The target is a MobC family plasmid mobilization relaxosome protein from Brachybacterium, or possibly one domain of it. Its binding site runs along helices and an adjoining loop, where nonpolar side chains lie among charged and polar ones. The binder is a 73-residue minibinder that meets this surface with two helices. All structures and binding outcomes here are computed predictions, and none comes from an assay.

Target sequence: MVKLTDAEFAFLEALSEAQGVSKQAVLMRAVLTGGTDAAARYEQLLEALSRARFQLATVANNVNQLAFQANSFARGSNEPVSEDDVRAVMREVRSMIDRVDAIAGRIGGEDDR

Starting binder sequence: DEAEEIIEEAIELARELRELAGELRELLARFERTAPREPSIEELIEQVDEFDRALERLLRVAERELERRRRER

Computed backbone of the complex, before any changes:
Amino acid sequence: MVKLTDAEFAFLEALSEAQGVSKQAVLMRAVLTGGTDAAARYEQLLEALSRARFQLATVANNVNQLAFQANSFARGSNEPVSEDDVRAVMREVRSMIDRVDAIAGRIGGEDDR
Amino acid sequence: DEAEEIIEEAIELARELRELAGELRELLARFERTAPREPSIEELIEQVDEFDRALERLLRVAERELERRRRER
């Protein structure tokens, strides 16, 4: 029985974003490559990777909101967290998301190359 | 082996991401000390913990797949 709400959706979403194509195109490509050795064998890996990416993006968005609120905070007094510290962390987050997307694309794009 | 290298890169990335999760948690703890009345900080800390759990799962899956491929060589 097909389970649409778990690994398949997260898997398709990650591949769709990494490849820049629709989820339907991802599925058709997988079928045409003879059972998608990379996709089928790496399903749990890609799901875990996309879940981690989703959680990181969620945290990053919310840290951005917190930093925006801090913009109205009285500065320079007793605050140990600066806008520079937040900016540095967000740069790391962006870099990490890019690396996640690159690895996901390599895993899901073709054979296990 | 290219497949093993990609999986090893995923493992290294997951370890680096766990370090980032720790940095995020520490940053949020500093925010909490300076703005303790902000209820969304507690929710953010929970989200960082969820992120770290997702990373633990990623490591487990990646290490299992790496071991499987090494056995099949």
């Amino acid at each position: 029985m097909v389970k649409l709400t778990d690994a398949e959706f997260a898997f398709l979403e990650a591949l769709s974003e990494a490849q820049g194509v629709s989820k339907q195109a991802v599925l058709m490509r997988a079928v045409l490559t003879g059972g998608t050795d990379a996709a089928a064998r790496y399903e749990q890996l890609l799901e875990a990777l996309s879940r981690a990416r989703f959680q990181l993006a969620t945290v990053a968005n919310n840290v951005n909101q917190l930093a925006f609120q801090a913009n109205s905070f009285a500065r320079g007094s007793n605050e140990p967290v600066s806008e520079d510290d937040v900016r540095a962390v967000m740069r790391e987050v962006r870099s990490m998301i890019d690396r996640v997307d690159a690895i996901a694309g390599r895993i899901g794009g073709e054979d296990d190359r | 082996d290219e497949a093993e290298e990609i999986i090893e890169e995923a493992i290294e990335l997951a370890r680096e991401l766990r370090e980032l999760a720790g940095e995020l948690r520490e940053l949020l703890a500093r925010f909490e000390r300076t703005a303790p009345r902000e209820p969304s900080i507690e929710e953010l800390i929970e989200q960082v913990d969820e992120f770290d759990r997702a990373l633990e799962r990623l490591l487990r899956v990646a290490e299992r797949e790496l071991e499987r491929r090494r056995r099949e060589r």

Each design makes one or more substitutions in the best design so far and is compared with it.

## Design 1: R30E

Arg30, in the binder's first helix, forms a salt bridge with target Asp85 and a hydrogen bond to the backbone of target Pro80. The R30E variant shows much poorer predicted binding. Glu30 loses both interactions and only grazes target Val81. Reversing the charge probably turns attraction to Asp85 into repulsion, and a carboxylate cannot donate the hydrogen bond.

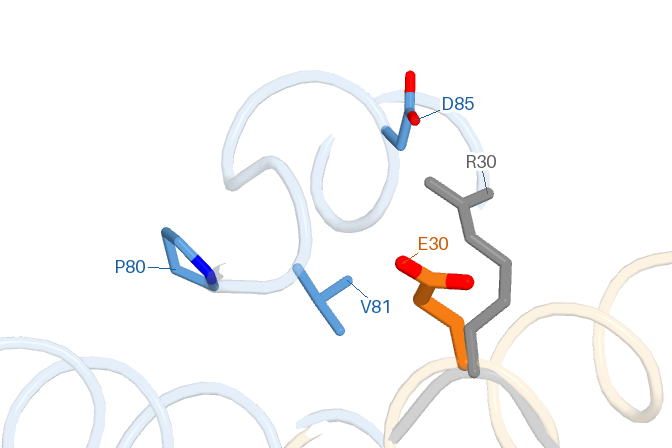
R30E beside target Pro80, Val81 and Asp85, with the old side chain gray, the new one orange and target residues blue. These views use one predicted model apiece and draw its polar contacts as dashes; some don't hold up in repeat predictions, and the text doesn't count them.

## Design 2: E23Q, L27N, E50A and R68A

Binder Glu23 and Arg68 each sit near a like charge, target Glu92 and Arg41 respectively. Leu27 rests against target Val81, Val86 and Val89, while Glu50 brushes target Gln55. After these substitutions, the binder is predicted to hold the target far more loosely, and it has no reliable modelled position. Placing polar asparagine among valines is a plausible cause, though the four changes cannot be separated.

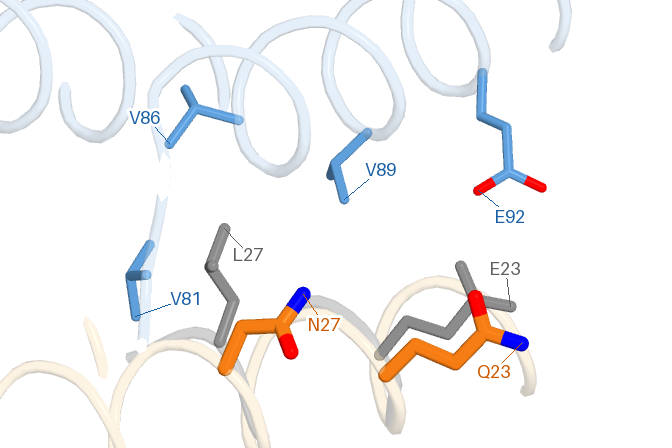
L27N and E23Q, with the variant laid onto the earlier design's pose, near target Val81, Val86, Val89 and Glu92.

## Design 3: A35M

Ala35 lies in the loop between the binder's helices and makes no lasting contact with the target. The A35M variant's predicted binding is stronger than that of the starting design. Met35 reaches target Leu66 and Ala70, and nearby binder Phe31 also gains Ala70. The long, flexible side chain probably covers nonpolar surface that alanine cannot reach. A35M is carried forward into the designs that follow.

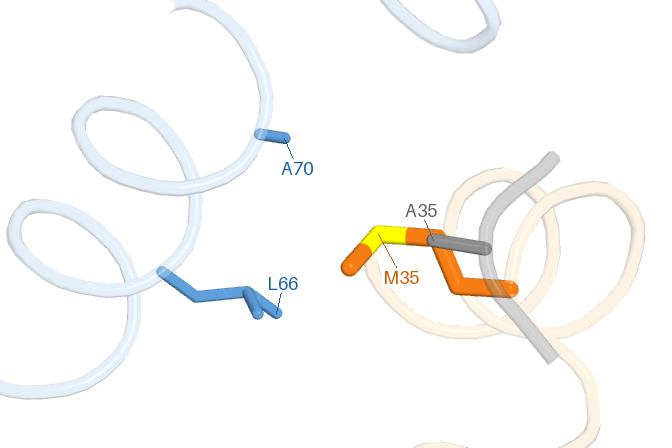
A35M with target Leu66 and Ala70.

## Design 4: F51L

Phe51, in the binder's second helix, lies against target Gln55 and Leu56. The F51L variant shows much poorer computed binding. Leu51 touches the same residues, but binder Leu20 loses its contact with Leu56. The larger aromatic ring may fill this space more completely and support the packing of the neighboring helix.

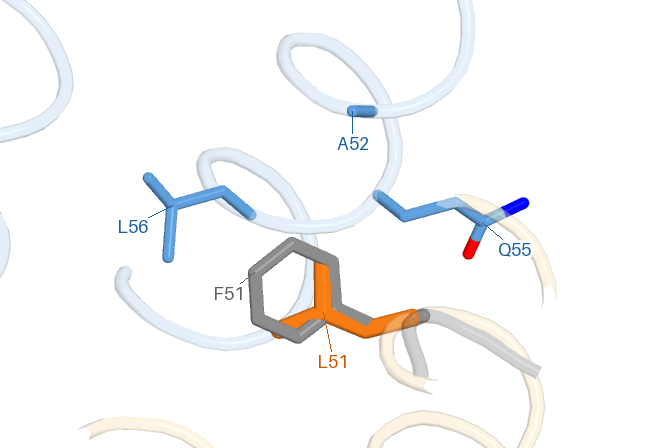
F51L with target Ala52, Gln55 and Leu56.

## Design 5: L17I, V48L, E50N and A54W

Binder Leu17 contacts target Met96, and Val48 contacts target Val59. Glu50 is barely in reach of target Gln55, and Ala54 sits against target Arg51 and Ala52. With these substitutions, the binder's predicted grip is far looser than that of the best design so far. No dependable arrangement of the complex emerges. Tryptophan may be too bulky for the space alanine occupies, but the other changes could also contribute.

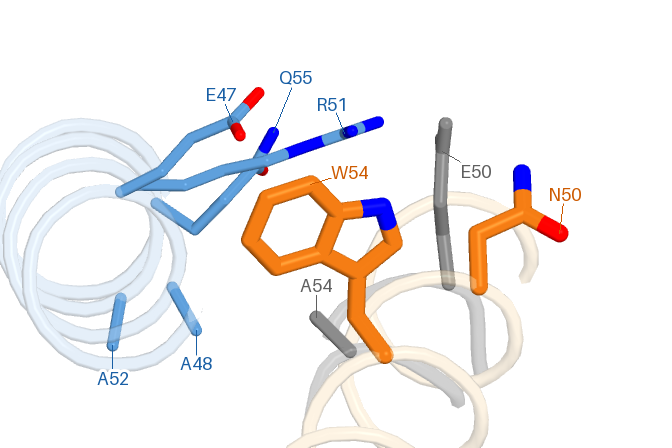
A54W and E50N with target Glu47, Ala48, Arg51, Ala52 and Gln55.

## Design 6: V61L

Val61, late in the binder's second helix, touches target Gln44 and Leu45. Predicted binding of the V61L variant is on par with that of the best design so far. Leu61 keeps Gln44 but loses Leu45, and elsewhere binder Glu65 gains a salt bridge with target Arg41. The extra carbon seems to bring no better fit, and Val61 stays.

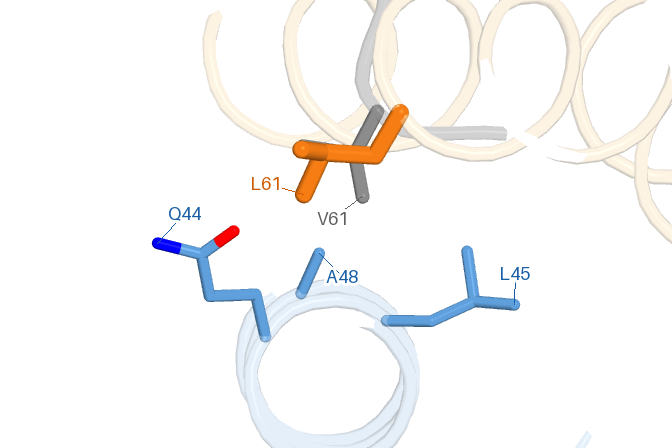
V61L with target Gln44, Leu45 and Ala48.

## Design 7: E23K

Binder Glu23 places its negative charge close to that of target Glu92. The E23K variant shows essentially unchanged predicted binding. Lys23 lies along Glu92 and forms a salt bridge with it, so the contacts alone would suggest a gain. Perhaps water screens this pair of charges, making both the old repulsion and the new attraction weak. The substitution is not kept.

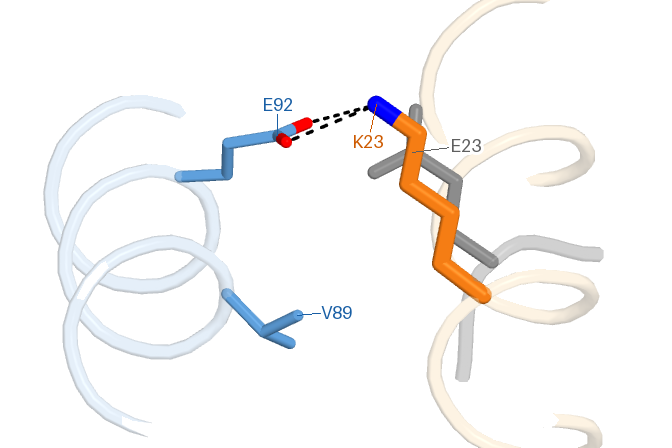
E23K with target Val89 and Glu92.

## Design 8: E23D, L27V, F31M and E65L

Binder Glu23 faces target Glu92, and Leu27 meets target Val81 and Val86. Phe31 spans those same valines along with target Leu66, Ala67 and Ala70, while Glu65 skims target Arg41. After these substitutions, the binder is expected to hold on far more loosely, and its placement is uncertain. Shortening Leu27 while removing the Phe31 ring may leave their shared nonpolar patch underfilled, although neither change is tested alone.

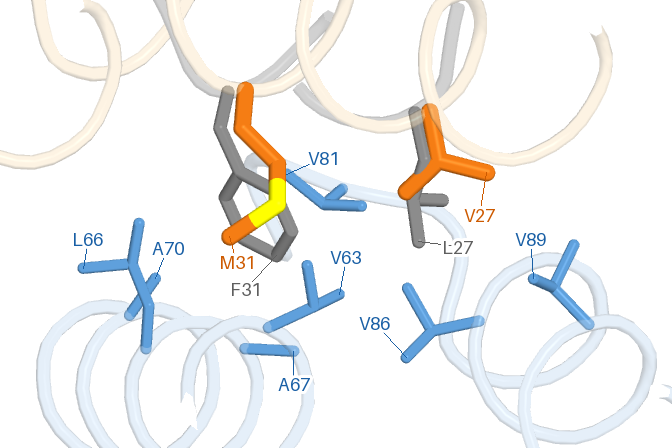
F31M and L27V with target Val63, Leu66, Ala67, Ala70, Val81, Val86 and Val89.

## Design 9: A54T

Ala54, midway along the binder's second helix, sits against target Arg51 and Ala52. The A54T variant's computed binding is about level with that of the best design so far. Thr54 retains those contacts and adds a hydrogen bond to target Gln55. Threonine appears to fit, but the new bond may only replace bonds to water. Ala54 remains in the best design so far.

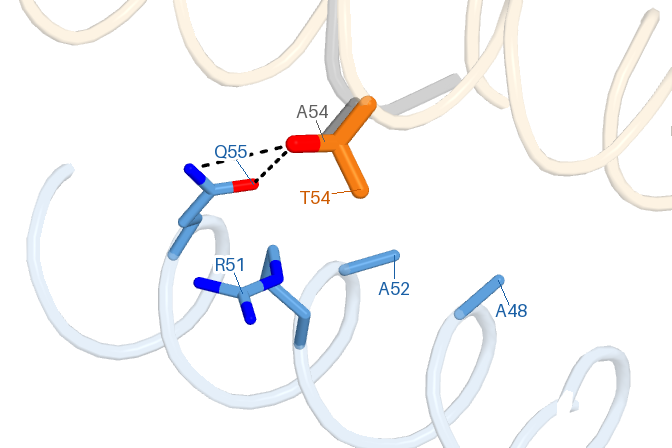
A54T with target Ala48, Arg51, Ala52 and Gln55.

## Design 10: L58F

Binder Leu58 nestles against target Ala48 and Leu49. The L58F variant shows poorer predicted binding. Phe58 still meets Leu49, but exchanges Ala48 for target Leu45. Both side chains are nonpolar, so shape is the likely issue: a rigid ring may sit less snugly here than branched leucine.

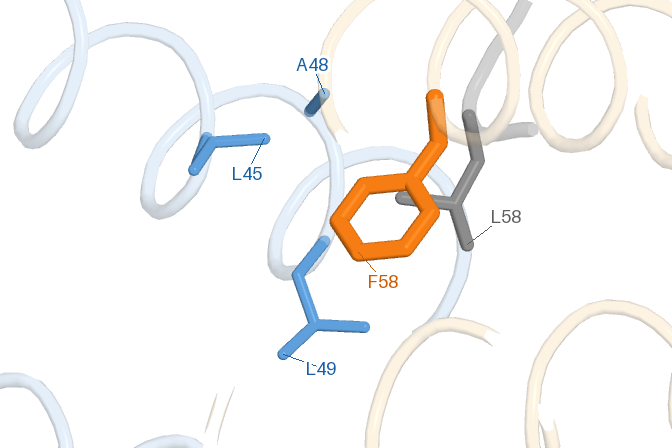
L58F with target Leu45, Ala48 and Leu49.

## Design 11: L13Q

Leu13, in the binder's first helix, fits among target Arg99, Val100 and Ile103. After L13Q, the binder is predicted to hold the target far more loosely than the best design so far does. The complex cannot be modelled with confidence, leaving the contacts of Gln13 unknown. Burying an amide against valine and isoleucine would probably cost its hydration while giving up leucine's nonpolar contact.

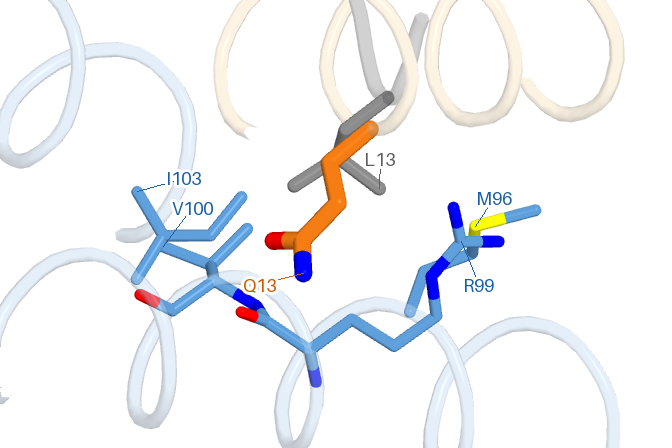
L13Q, with the variant laid onto the earlier design's pose, near target Met96, Arg99, Val100 and Ile103.

## Design 12: E16Q

Binder Glu16 touches target Met96 and makes a salt bridge with target Arg99. For the E16Q variant, predicted binding is on par with that of the best design so far. Gln16 keeps Met96 and hydrogen-bonds to Arg99, which suggests that a neutral polar partner can stand in for the charge. The substitution is not carried forward.

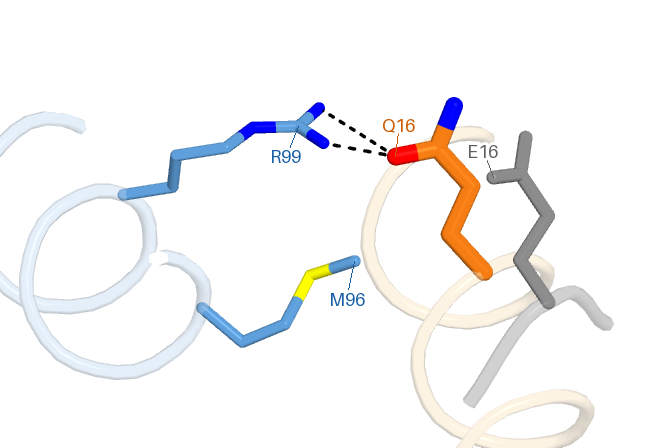
E16Q with target Met96 and Arg99.

## Design 13: A10I, L24V, F31I and E50Y

Binder Ala10 touches target Ile103, and Leu24 touches target Val89. Phe31 covers target Leu66, Ala67, Ala70, Val81 and Val86, and Glu50 has only glancing contact with target Gln55. This variant shows much poorer computed binding, with no trustworthy position on the target. As in design 8, loss of the Phe31 ring is a suspect. However, isoleucine and valine also favor helices less than alanine and leucine do, and no single cause is isolated.

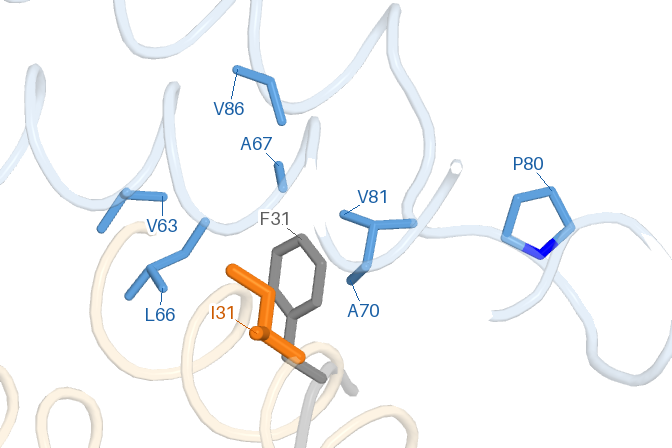
F31I with target Val63, Leu66, Ala67, Ala70, Pro80, Val81 and Val86.

## Design 14: E9P

Glu9, early in the binder's first helix, forms a salt bridge with target Arg106. After E9P, the binder is predicted to hold on about as tightly as the best design so far. Pro9 touches target Ile103, while the backbone of binder Glu5 hydrogen-bonds to Arg106 and binder Glu2 bonds to target Tyr42. Proline usually disrupts helices, but these contacts may offset that cost and the lost bridge. Glu9 stays.

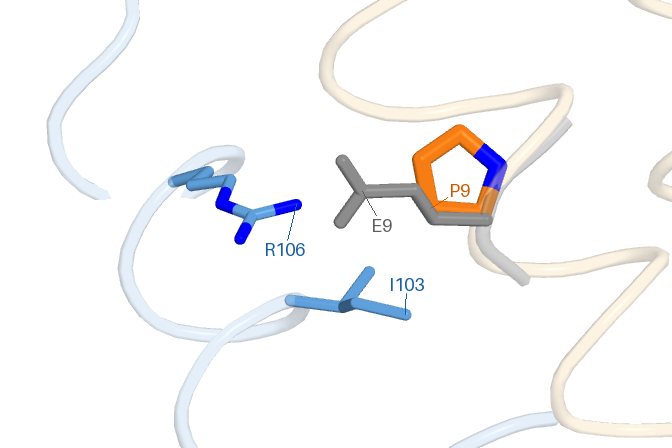
E9P with target Ile103 and Arg106.

## Design 15: L17F, L28R, T34L and A54G

Binder Leu17 contacts target Met96, Leu28 contacts target Val63, and Thr34 contacts target Pro80. Ala54 lies against target Arg51 and Ala52. This variant's predicted binding is far weaker than that of the best design so far.

Phe17 adds target Leu56 and Val100, and Leu34 shifts to target Ala70 and Ala74. However, Arg28 has no stable contact and Gly54 scarcely reaches target Gln55. Binder Leu24 and Leu27 also lose target Val89 and Val86, respectively. Disrupted nonpolar packing and a helix-loosening glycine may together outweigh the new contacts.

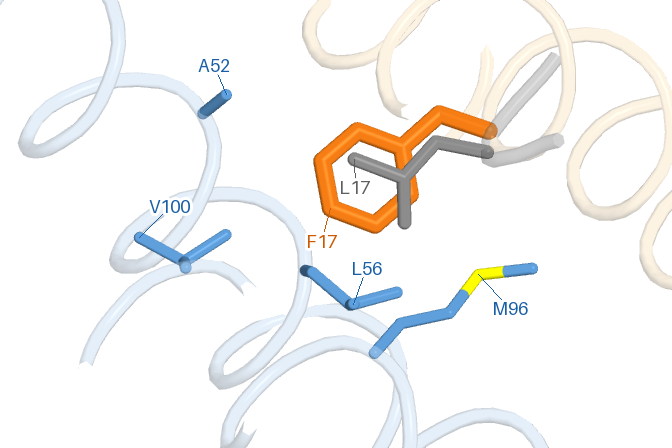
L17F with target Ala52, Leu56, Met96 and Val100.

## Design 16: I6A, E16D, L44T and A54T

Binder Ile6 touches target Arg106 and Ile107, and Glu16 meets target Met96 and pairs with Arg99. Leu44 rests against target Asn62 and Leu66, and Ala54 against target Arg51 and Ala52. This variant shows better predicted binding, and all four substitutions are kept.

Ala6 retains only Arg106 and Thr44 only Asn62. Asp16 preserves the contacts of glutamate, Thr54 hydrogen-bonds to target Gln55, and binder Arg57 gains a salt bridge with target Glu47. The smaller side chains may let the helices settle differently, but the contacts do not clearly explain the gain. A54T alone makes little predicted difference in design 9, and no individual substitution can be credited.

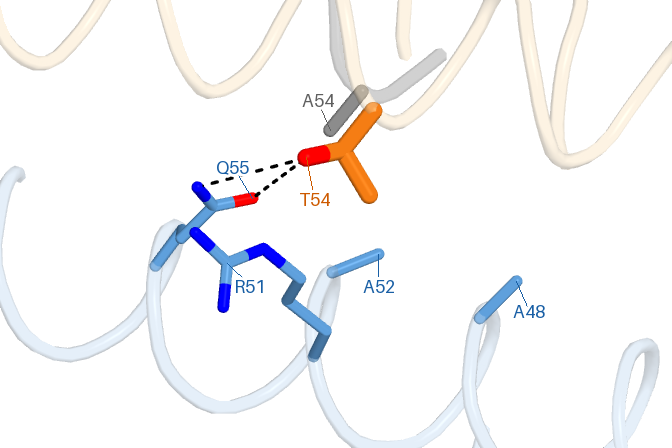
A54T with target Ala48, Arg51, Ala52 and Gln55.

## What the target wants from a binder

Design 16 is the best overall, carrying I6A, E16D, A35M, L44T and A54T. Its interface is modelled with confidence, and its predicted binding is far stronger than that of the starting design.

Final binder sequence: DEAEEAIEEAIELARDLRELAGELRELLARFERTMPREPSIEETIEQVDEFDRTLERLLRVAERELERRRRER

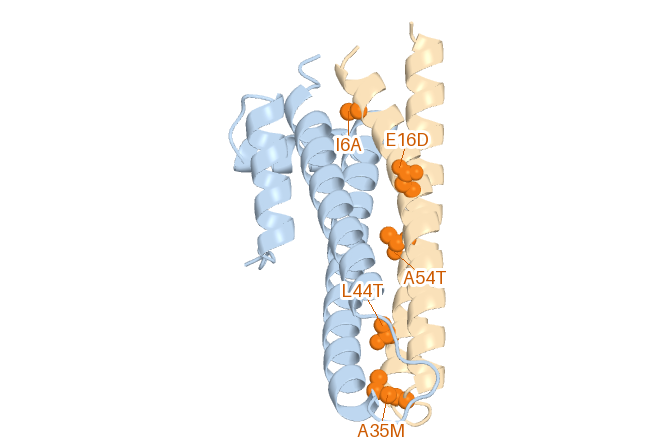
The final complex, with the target pale blue, the binder pale orange and side chains that differ from the start shown as orange spheres.

The predictions favor a well-fitted nonpolar surface along both binder helices. Single substitutions support leucine at binder position 13 against target Val100 and Ile103, phenylalanine at 51 against Leu56, and leucine at 58 against Ala48 and Leu49. Methionine at loop position 35 extends this surface to target Leu66 and Ala70. Binder Leu24, Leu27 and Phe31 cover the target's valine-rich patch and look worth preserving, though that evidence comes from combined changes.

Among polar contacts, the predictions favor arginine at binder position 30, opposite target Asp85. Position 16 accepts an acid or an amide near target Arg99, position 23 accepts either charge, and position 54 accommodates alanine or threonine.

The changes to avoid, according to these predictions, are an acid at position 30, a polar residue at 13, a smaller side chain at 51 and an aromatic ring at 58. An added salt bridge or hydrogen bond does not by itself ensure stronger predicted binding.